Substitutions in a minibinder against an Acinetobacter Ig-like protein

The target was an Ig-like domain-containing protein from Acinetobacter.

Target sequence: MVDTLAPAPVITIDPVTNAITIDFGEAVNAVDGSPLTADALEGLLDIANGTLTDLVDNGDGSFSGTLVPAADFEGDVVVNVPAGIVTDVAGNANLTATESLTVDTLAPG

Starting binder sequence: SLSEKELKNIFSEDLNRIVRGIKILPSYAIPAFKYLYKKLMKIKGILPSKKKMEEFVKEVEKLPKEDEKEFSENIFNILLKYYKQ

Folding the sequences together gives this model.
Amino acid sequence: MVDTLAPAPVITIDPVTNAITIDFGEAVNAVDGSPLTADALEGLLDIANGTLTDLVDNGDGSFSGTLVPAADFEGDVVVNVPAGIVTDVAGNANLTATESLTVDTLAPG
Amino acid sequence: SLSEKELKNIFSEDLNRIVRGIKILPSYAIPAFKYLYKKLMKIKGILPSKKKMEEFVKEVEKLPKEDEKEFSENIFNILLKYYKQ
Repeated sequence: MVDTLAPAPVITIDPVTNAITIDFGEAVNAVDGSPLTADALEGLLDIANGTLTDLVDNGDGSFSGTLVPAADFEGDVVVNVPAGIVTDVAGNANLTATESLTVDTLAPG
Repeated sequence: SLSEKELKNIFSEDLNRIVRGIKILPSYAIPAFKYLYKKLMKIKGILPSKKKMEEFVKEVEKLPKEDEKEFSENIFNILLKYYKQ
């Protein structure tokens, strides 16, 4: 087994488009070594005050989608990648990462 | 509405991967249990409730994990219970 550094995810959110990329920096698998799907990853993320849609595997160790903030909400949409939800080819589990997006979807009043 | 058999078919691969993954990396458990709840709610067409998800996770966390088949079957029985609510 070749020992490599643990995947350290970098979360990028475009505040104009709400496009999000989660980049593990290397190829990752499910914890049991089986192939990781974008749908499985979406379900393993912790997202507060919003949802993630259209998550796709970019094929390079990164995944992209769109954040959809909660309706009638003012505050932060928080995206957390829990530690230990994916592994690299050497079996190293990912580190945690968190990013947020400040939003205001309140109806004009 | 899905039968118990149909629901079991949907979750069988997830349960195998999760039980195996938890044995390899115990900290995977809580994210994996949240994943199961969210997938179940997606099947039901219901937005996941944080409170209900935490209740589900607590129930599954209490299960004995030594026998992988038994653990997997007991997780499924809890999924079935939450499906019927």

All structures and binding changes described here were predicted by computer, and none was measured.

Trial 1 changed the binder's arginine 20 to lysine, tyrosine 28 to leucine and proline 31 to isoleucine. In the starting design, the first baseline, Arg20 formed a salt bridge with target Asp32, Tyr28 lay against target Val31, Leu44 and Ile85, and Pro31 met target Pro82 and Ile85. The result was a large predicted loss. No reliable binding pose emerged, possibly because the new shapes fitted this hydrophobic patch poorly.

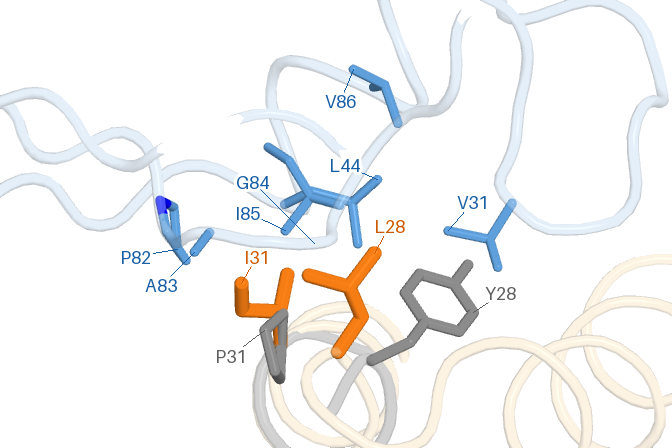
Proline 31 to isoleucine and tyrosine 28 to leucine, overlaid on the baseline pose near target Val31, Leu44 and Ile85, with old side chains gray, new ones orange and target residues blue. Dashes in these pictures mark polar contacts in a single prediction; the discussion ignores those that don't recur across predictions.

Trial 2 changed isoleucine 24 to aspartate, lysine 34 to histidine and tyrosine 35 to leucine. In the first helix, Ile24 rested on target Asp32. In the second, Lys34 formed a salt bridge with target Asp46, and Tyr35 covered target Ala40, Gly43 and Leu44. The set was predicted to be very harmful, leaving the binder's placement uncertain. An added negative charge and a lost positive one probably suited this acidic surface badly.

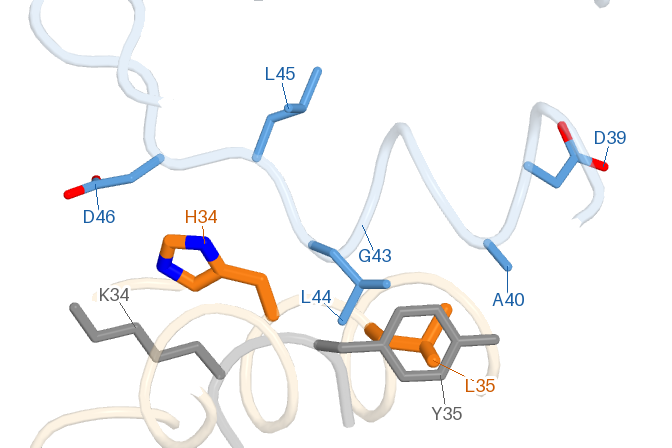
Tyrosine 35 to leucine and lysine 34 to histidine, with target Ala40, Gly43, Leu44 and Asp46.

In trial 3, tyrosine 35 went to phenylalanine and lysine 38 to alanine. Beside Tyr35's contact with the target helix, Lys38 hydrogen-bonded to the backbone of target Gly43 and Leu45. A large predicted loss followed, with no dependable pose. Phenylalanine kept the ring, but alanine could not replace lysine's bonds, although the missing tyrosine hydroxyl may also have mattered.

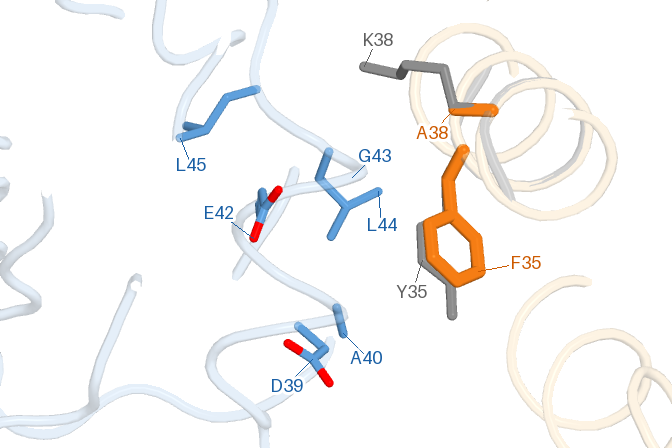
Tyrosine 35 to phenylalanine and lysine 38 to alanine, overlaid on the baseline pose near target Ala40, Gly43, Leu44 and Leu45.

Trial 4 changed arginine 20 to glutamine, leucine 25 to valine and lysine 38 to glycine. Leu25, in the loop between the first two helices, touched target Val31 and Gly84, while the other two supplied the Asp32 salt bridge and the bonds to the target backbone. These substitutions were predicted to be strongly harmful, and the complex could not be modelled reliably. Two positive charges were gone, and glycine may also have loosened the helix.

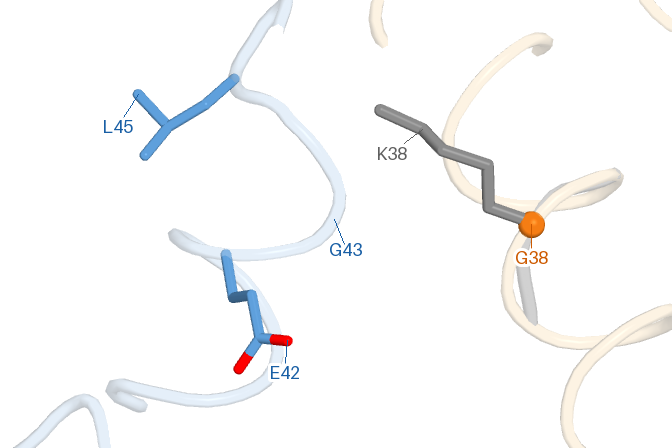
Lysine 38 to glycine, overlaid on the baseline pose beside target Glu42, Gly43 and Leu45.

Trial 5 changed arginine 20 to lysine, leucine 25 to asparagine and proline 31 to serine. The old residues contacted target Asp32, the Val31 and Gly84 pair, and the Pro82 and Ile85 pair, respectively. The combination was predicted to be harmless but no real help, so the baseline stayed. Asn25 hydrogen-bonded to the backbone of target Gly84. Lys20 only brushed Asp32, Ser31 made faint contacts, and Tyr28 lost its packing on target Ile85. The new bond may have offset these weakened contacts.

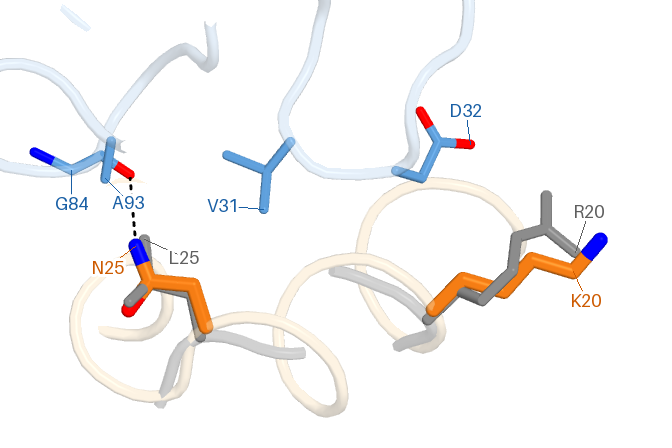
Leucine 25 to asparagine and arginine 20 to lysine, with target Val31, Asp32 and Gly84.

Trial 6 changed leucine 25 to isoleucine, lysine 34 to arginine and lysine 38 to glycine. Leu25 sat on target Val31 and Gly84, Lys34 paired with target Asp46, and Lys38 bonded to the backbone nearby. The predicted loss was large, and no convincing pose remained. Two substitutions were chemically mild, making the removal of Lys38 a plausible but unisolated cause.

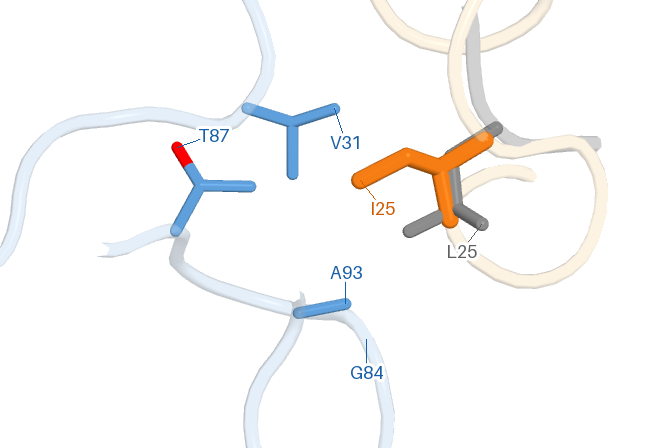
Leucine 25 to isoleucine, overlaid on the baseline pose near target Val31, Gly84, Thr87 and Ala93.

In trial 7, arginine 17 became glutamine, proline 31 valine and tyrosine 35 asparagine. Arg17 leaned on target Asp32, Pro31 on target Pro82 and Ile85, and Tyr35 on the target helix. This was predicted to be very harmful, with no trustworthy placement. Small, polar asparagine probably could not cover the surface that the tyrosine ring had.

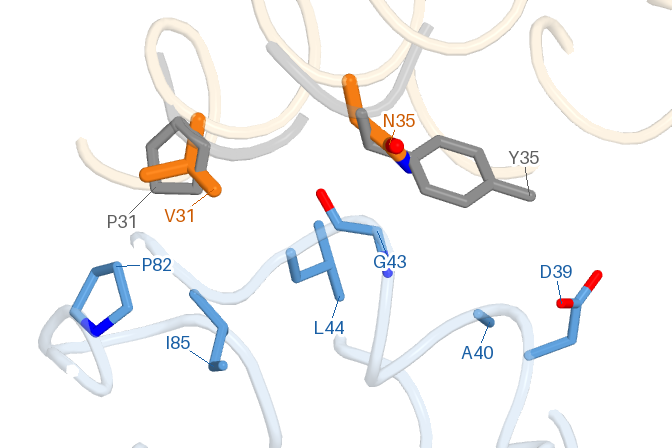
Tyrosine 35 to asparagine and proline 31 to valine, with target Ala40, Gly43, Leu44, Pro82 and Ile85.

Trial 8 changed arginine 17 to histidine, arginine 20 to lysine and proline 31 to alanine. Both arginines contacted target Asp32, Arg20 through a salt bridge, and Pro31 rested on target Pro82 and Ile85. The outcome was a large predicted gain, and all three substitutions entered the baseline. His17 hydrogen-bonded to Asp32 and packed against it and target Ser34. Lys20 just grazed Asp32, and Ala31 lightly touched target Leu44 and Ile85. The compact histidine may have fitted this loop better, and alanine may have eased the second helix into place, but their shares could not be separated.

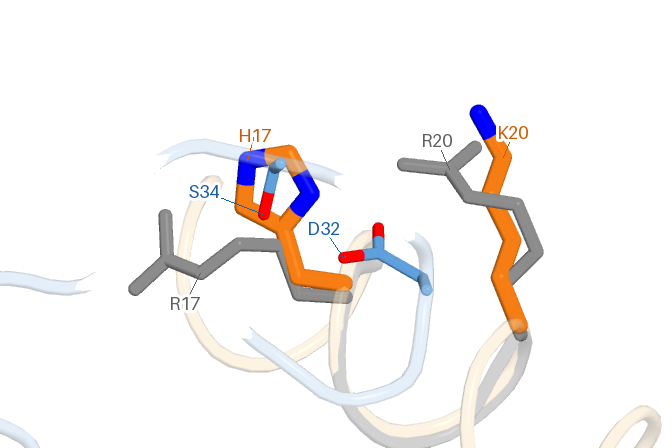
Arginine 17 to histidine and arginine 20 to lysine, with target Asp32 and Ser34.

Trial 9 changed tyrosine 28 to threonine, alanine 32 to leucine and lysine 34 to arginine. Tyr28 now lay on target Val31 and Ile85, the binder's Ala32 skimmed target Leu44, and Lys34 held target Asp46. The prediction was a large loss, without a reliable pose. Threonine offered much less packing surface than tyrosine, and leucine may have crowded the space beside Leu44.

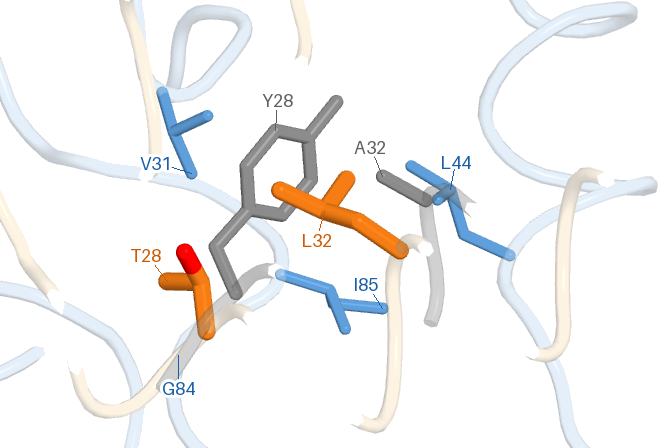
Tyrosine 28 to threonine and alanine 32 to leucine, with target Val31, Leu44 and Ile85.

Trial 10 changed lysine 20 to arginine and leucine 25 to phenylalanine. Lys20 had little contact with target Asp32, and Leu25 touched target Val31 and Gly84. The pair was predicted to be very harmful. A pose was still obtained, in which Arg20 did not regain its salt bridge and Phe25 packed against target Gly84 and Ala93 but no longer Val31. The rigid ring may have fitted poorly, though these modest shifts did not explain so large a loss.

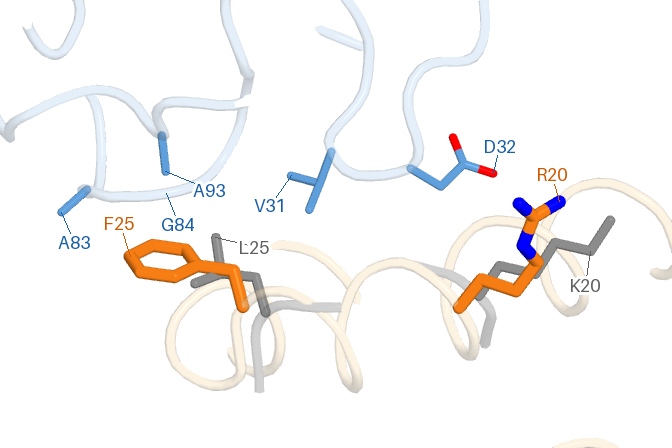
Leucine 25 to phenylalanine and lysine 20 to arginine, with target Val31, Asp32, Gly84 and Ala93.

Trial 11 changed lysine 20 to alanine and alanine 31 to methionine. Both old residues touched the target only lightly, Lys20 at Asp32 and Ala31 at Leu44 and Ile85. A large predicted loss resulted, and the binder could not be placed with confidence. Methionine may have been too long for the gap, and Lys20's charge may have helped even without a close contact.

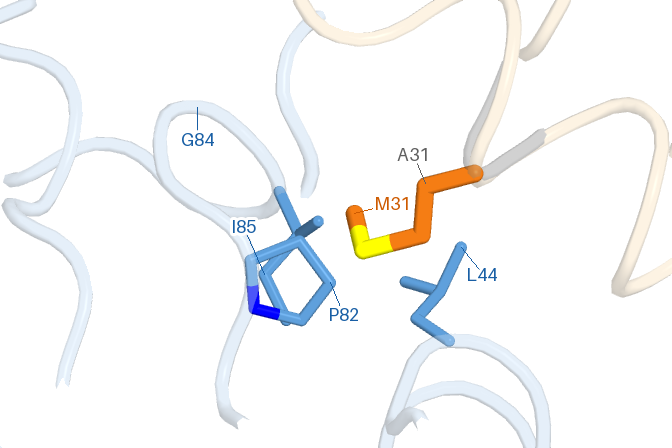
Alanine 31 to methionine, overlaid on the baseline pose near target Leu44, Pro82 and Ile85.

In trial 12, alanine 31 went to glutamate, alanine 32 to serine and lysine 34 to histidine. The alanines sat at target Leu44, with Ala31 also brushing Ile85, and Lys34 paired with target Asp46. The changes were predicted to be strongly harmful and gave no credible pose. Glutamate brought a charge to a hydrophobic patch, while histidine, usually neutral, was unlikely to keep the salt bridge.

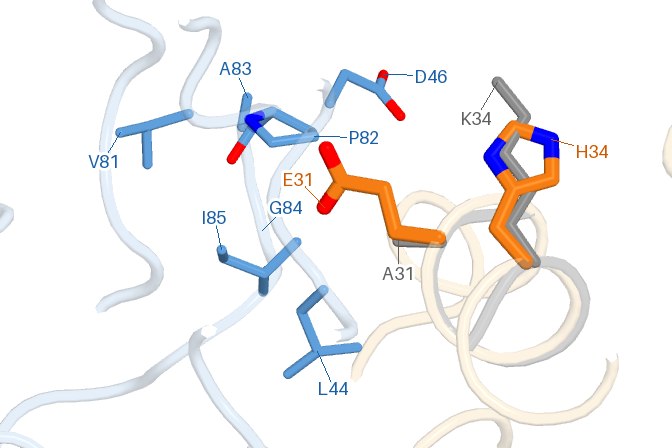
Alanine 31 to glutamate and lysine 34 to histidine, overlaid on the baseline pose near target Leu44, Asp46 and Ile85.

Trial 13 changed tyrosine 28 to isoleucine and lysine 38 to asparagine. Tyr28 packed against target Val31 and Ile85, and Lys38 bonded to the backbone of target Gly43 and Leu45. The predicted loss was large, with the pose left unresolved. Isoleucine lacked the flat ring, and asparagine was probably too short to make lysine's bonds.

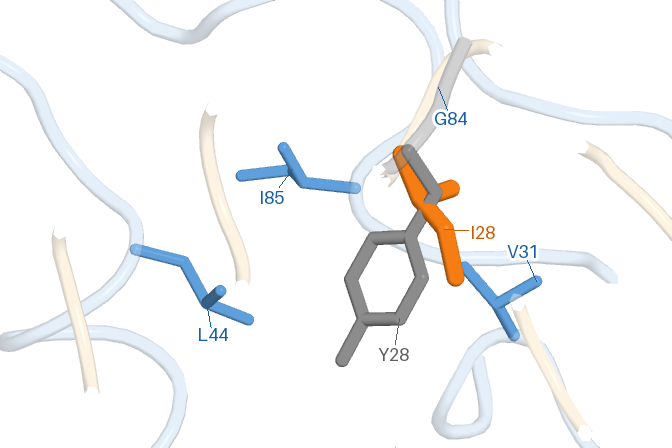
Tyrosine 28 to isoleucine, overlaid on the baseline pose near target Val31, Leu44 and Ile85.

Trial 14 changed leucine 25 to arginine and lysine 50 to proline. Leu25 rested on target Val31 and Gly84, whereas Lys50, in the third helix, had no lasting target contact. The pair was predicted to be helpful, and both substitutions joined the baseline. Arg25 kept leucine's contacts, reached target Ala93, and hydrogen-bonded to target Thr87 and the backbone of Gly84 and Val86. The binder's Ile24 also gained contact with target Val31. Arginine's long stem and bond-donating tip probably explained the gain, though an indirect effect of Pro50, which made no steady contact, could not be excluded.

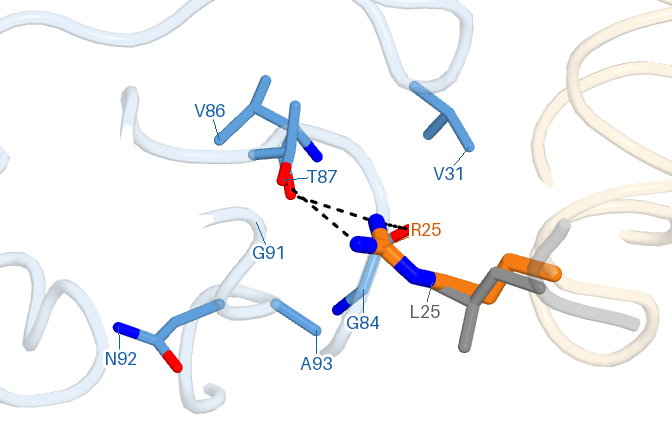
Leucine 25 to arginine, with target Val31, Gly84, Val86, Thr87 and Ala93.

Trial 15 changed arginine 25 to proline, lysine 62 to serine and phenylalanine 71 to tyrosine. Arg25 bonded to target Gly84, Val86 and Thr87, while the others, in the third and fourth helices, made no steady target contact. This brought a large predicted loss and no dependable pose. Proline could donate none of those bonds and may have distorted the binder's loop.

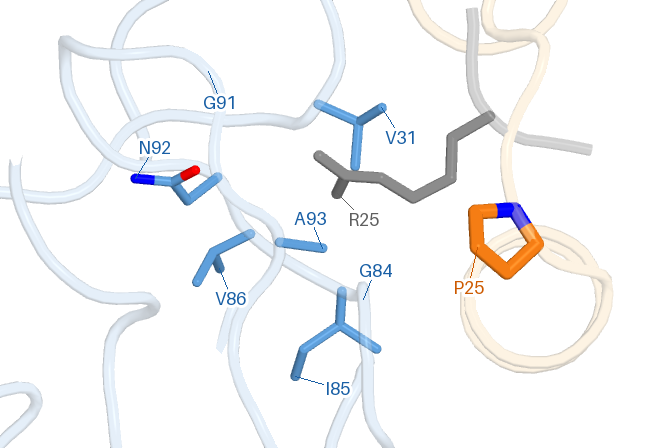
Arginine 25 to proline, overlaid on the baseline pose near target Val31, Gly84, Val86 and Ala93.

In trial 16, arginine 25 became tryptophan, tyrosine 28 arginine and lysine 42 tyrosine. Arg25 held its hydrogen-bond network, Tyr28 lay on target Val31, and the binder's Lys42 grazed target Glu42. The set was predicted to be very harmful, leaving the complex ill defined. Tryptophan probably could not reproduce the network, and position 28 now put a charge beside hydrophobic residues.

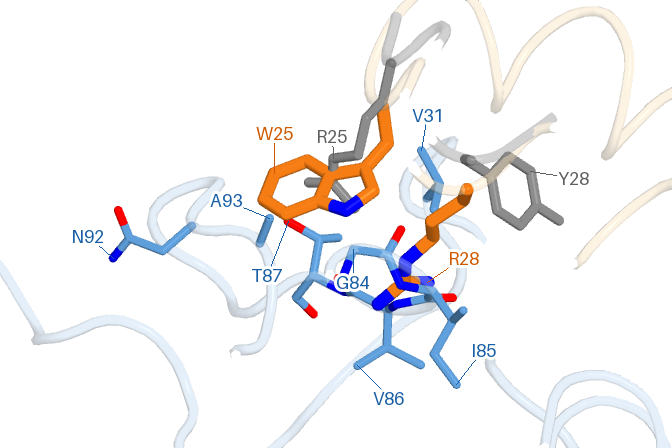
Arginine 25 to tryptophan and tyrosine 28 to arginine, overlaid on the baseline pose near target Val31, Gly84, Ile85 and Thr87.

Trial 17 changed histidine 17 to leucine and alanine 31 to valine. In this baseline His17 hydrogen-bonded to both target Asp32 and Ser34, and Ala31 skimmed target Leu44 and Ile85. The outcome was a large predicted loss, with no reliable placement. Leucine's side chain could not form hydrogen bonds, and branched valine may have been too bulky.

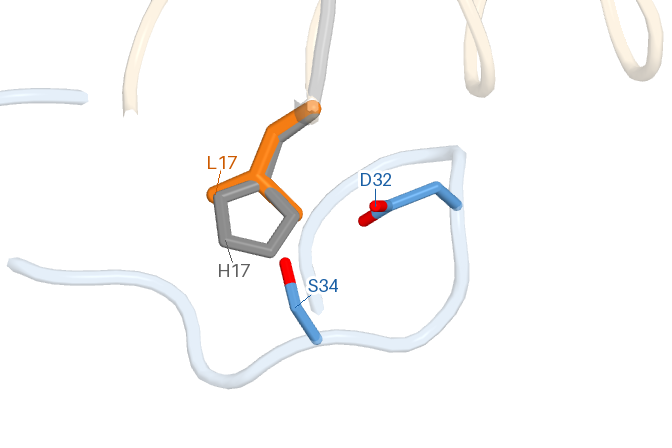
Histidine 17 to leucine, overlaid on the baseline pose beside target Asp32 and Ser34.

Trial 18 changed tyrosine 28 to leucine and lysine 34 to histidine. Tyr28 touched target Val31, and Lys34 formed the salt bridge to target Asp46. Together they were predicted to be strongly harmful, and no convincing pose was found. Losing the ring, the charge or both may have been responsible.

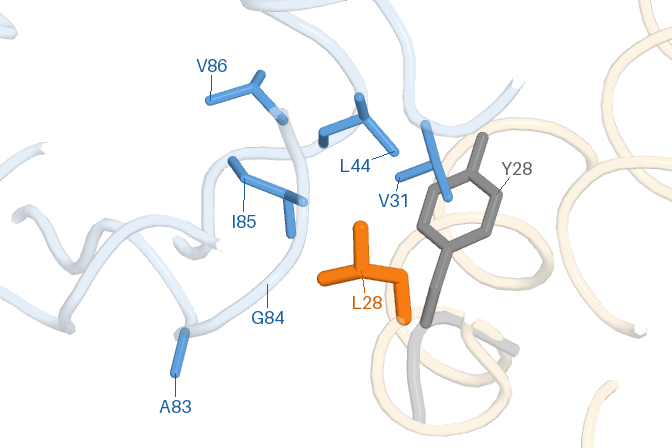
Tyrosine 28 to leucine, overlaid on the baseline pose near target Val31, Leu44 and Ile85.

Trial 19 changed histidine 17 to lysine, arginine 25 to isoleucine and lysine 38 to tyrosine. All three old residues made hydrogen bonds, His17 to target Asp32 and Ser34, Arg25 to target Gly84, Val86 and Thr87, and Lys38 to target Gly43 and Leu45. A large predicted loss followed, and the pose was uncertain. Three polar anchors had probably been disrupted at once.

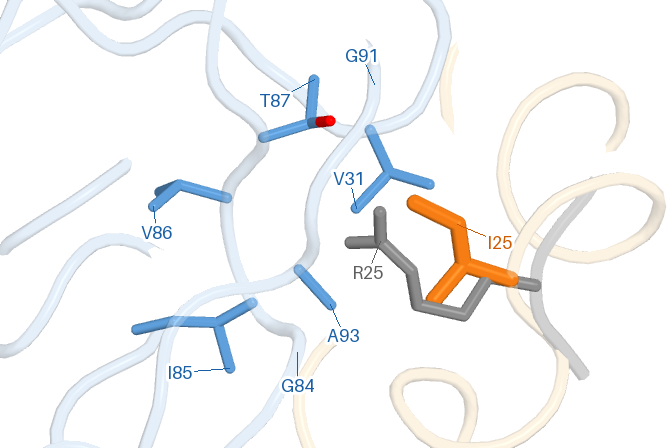
Arginine 25 to isoleucine, overlaid on the baseline pose near target Val31, Gly84, Val86 and Thr87.

The best design was the baseline from trial 14, carrying His17, Lys20, Arg25, Ala31 and Pro50. It showed a large predicted gain over the start and a confidently modelled interface.

Final binder sequence: SLSEKELKNIFSEDLNHIVKGIKIRPSYAIAAFKYLYKKLMKIKGILPSPKKMEEFVKEVEKLPKEDEKEFSENIFNILLKYYKQ

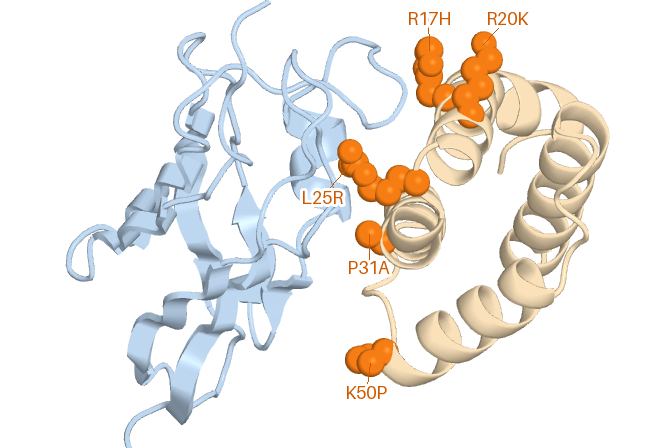
The final complex, with the target pale blue, the binder pale orange and side chains that differ from the start as orange spheres.

For this target, the predictions favored hydrogen-bond donors and positive charges around a hydrophobic center. On the binder, that meant histidine at 17 for target Asp32 and Ser34, arginine at 25 for target Thr87 and the backbone of Gly84 and Val86, lysine at 34 for target Asp46, and lysine at 38 for the backbone of target Gly43 and Leu45. Packing came from Ile24 and Tyr28 on target Val31, and from Tyr35 on target Ala40, Gly43 and Leu44. Position 31 did best when small, and lysine sufficed at 20 without a salt bridge.

The predictions argued against bulky side chains at 31, large rings at 25, added acidic residues at the interface, and replacing Tyr28, Tyr35, Lys34 or Lys38, even with similar residues. Because every trial combined substitutions, these preferences were inferred from patterns across trials, and none was established for a single position alone.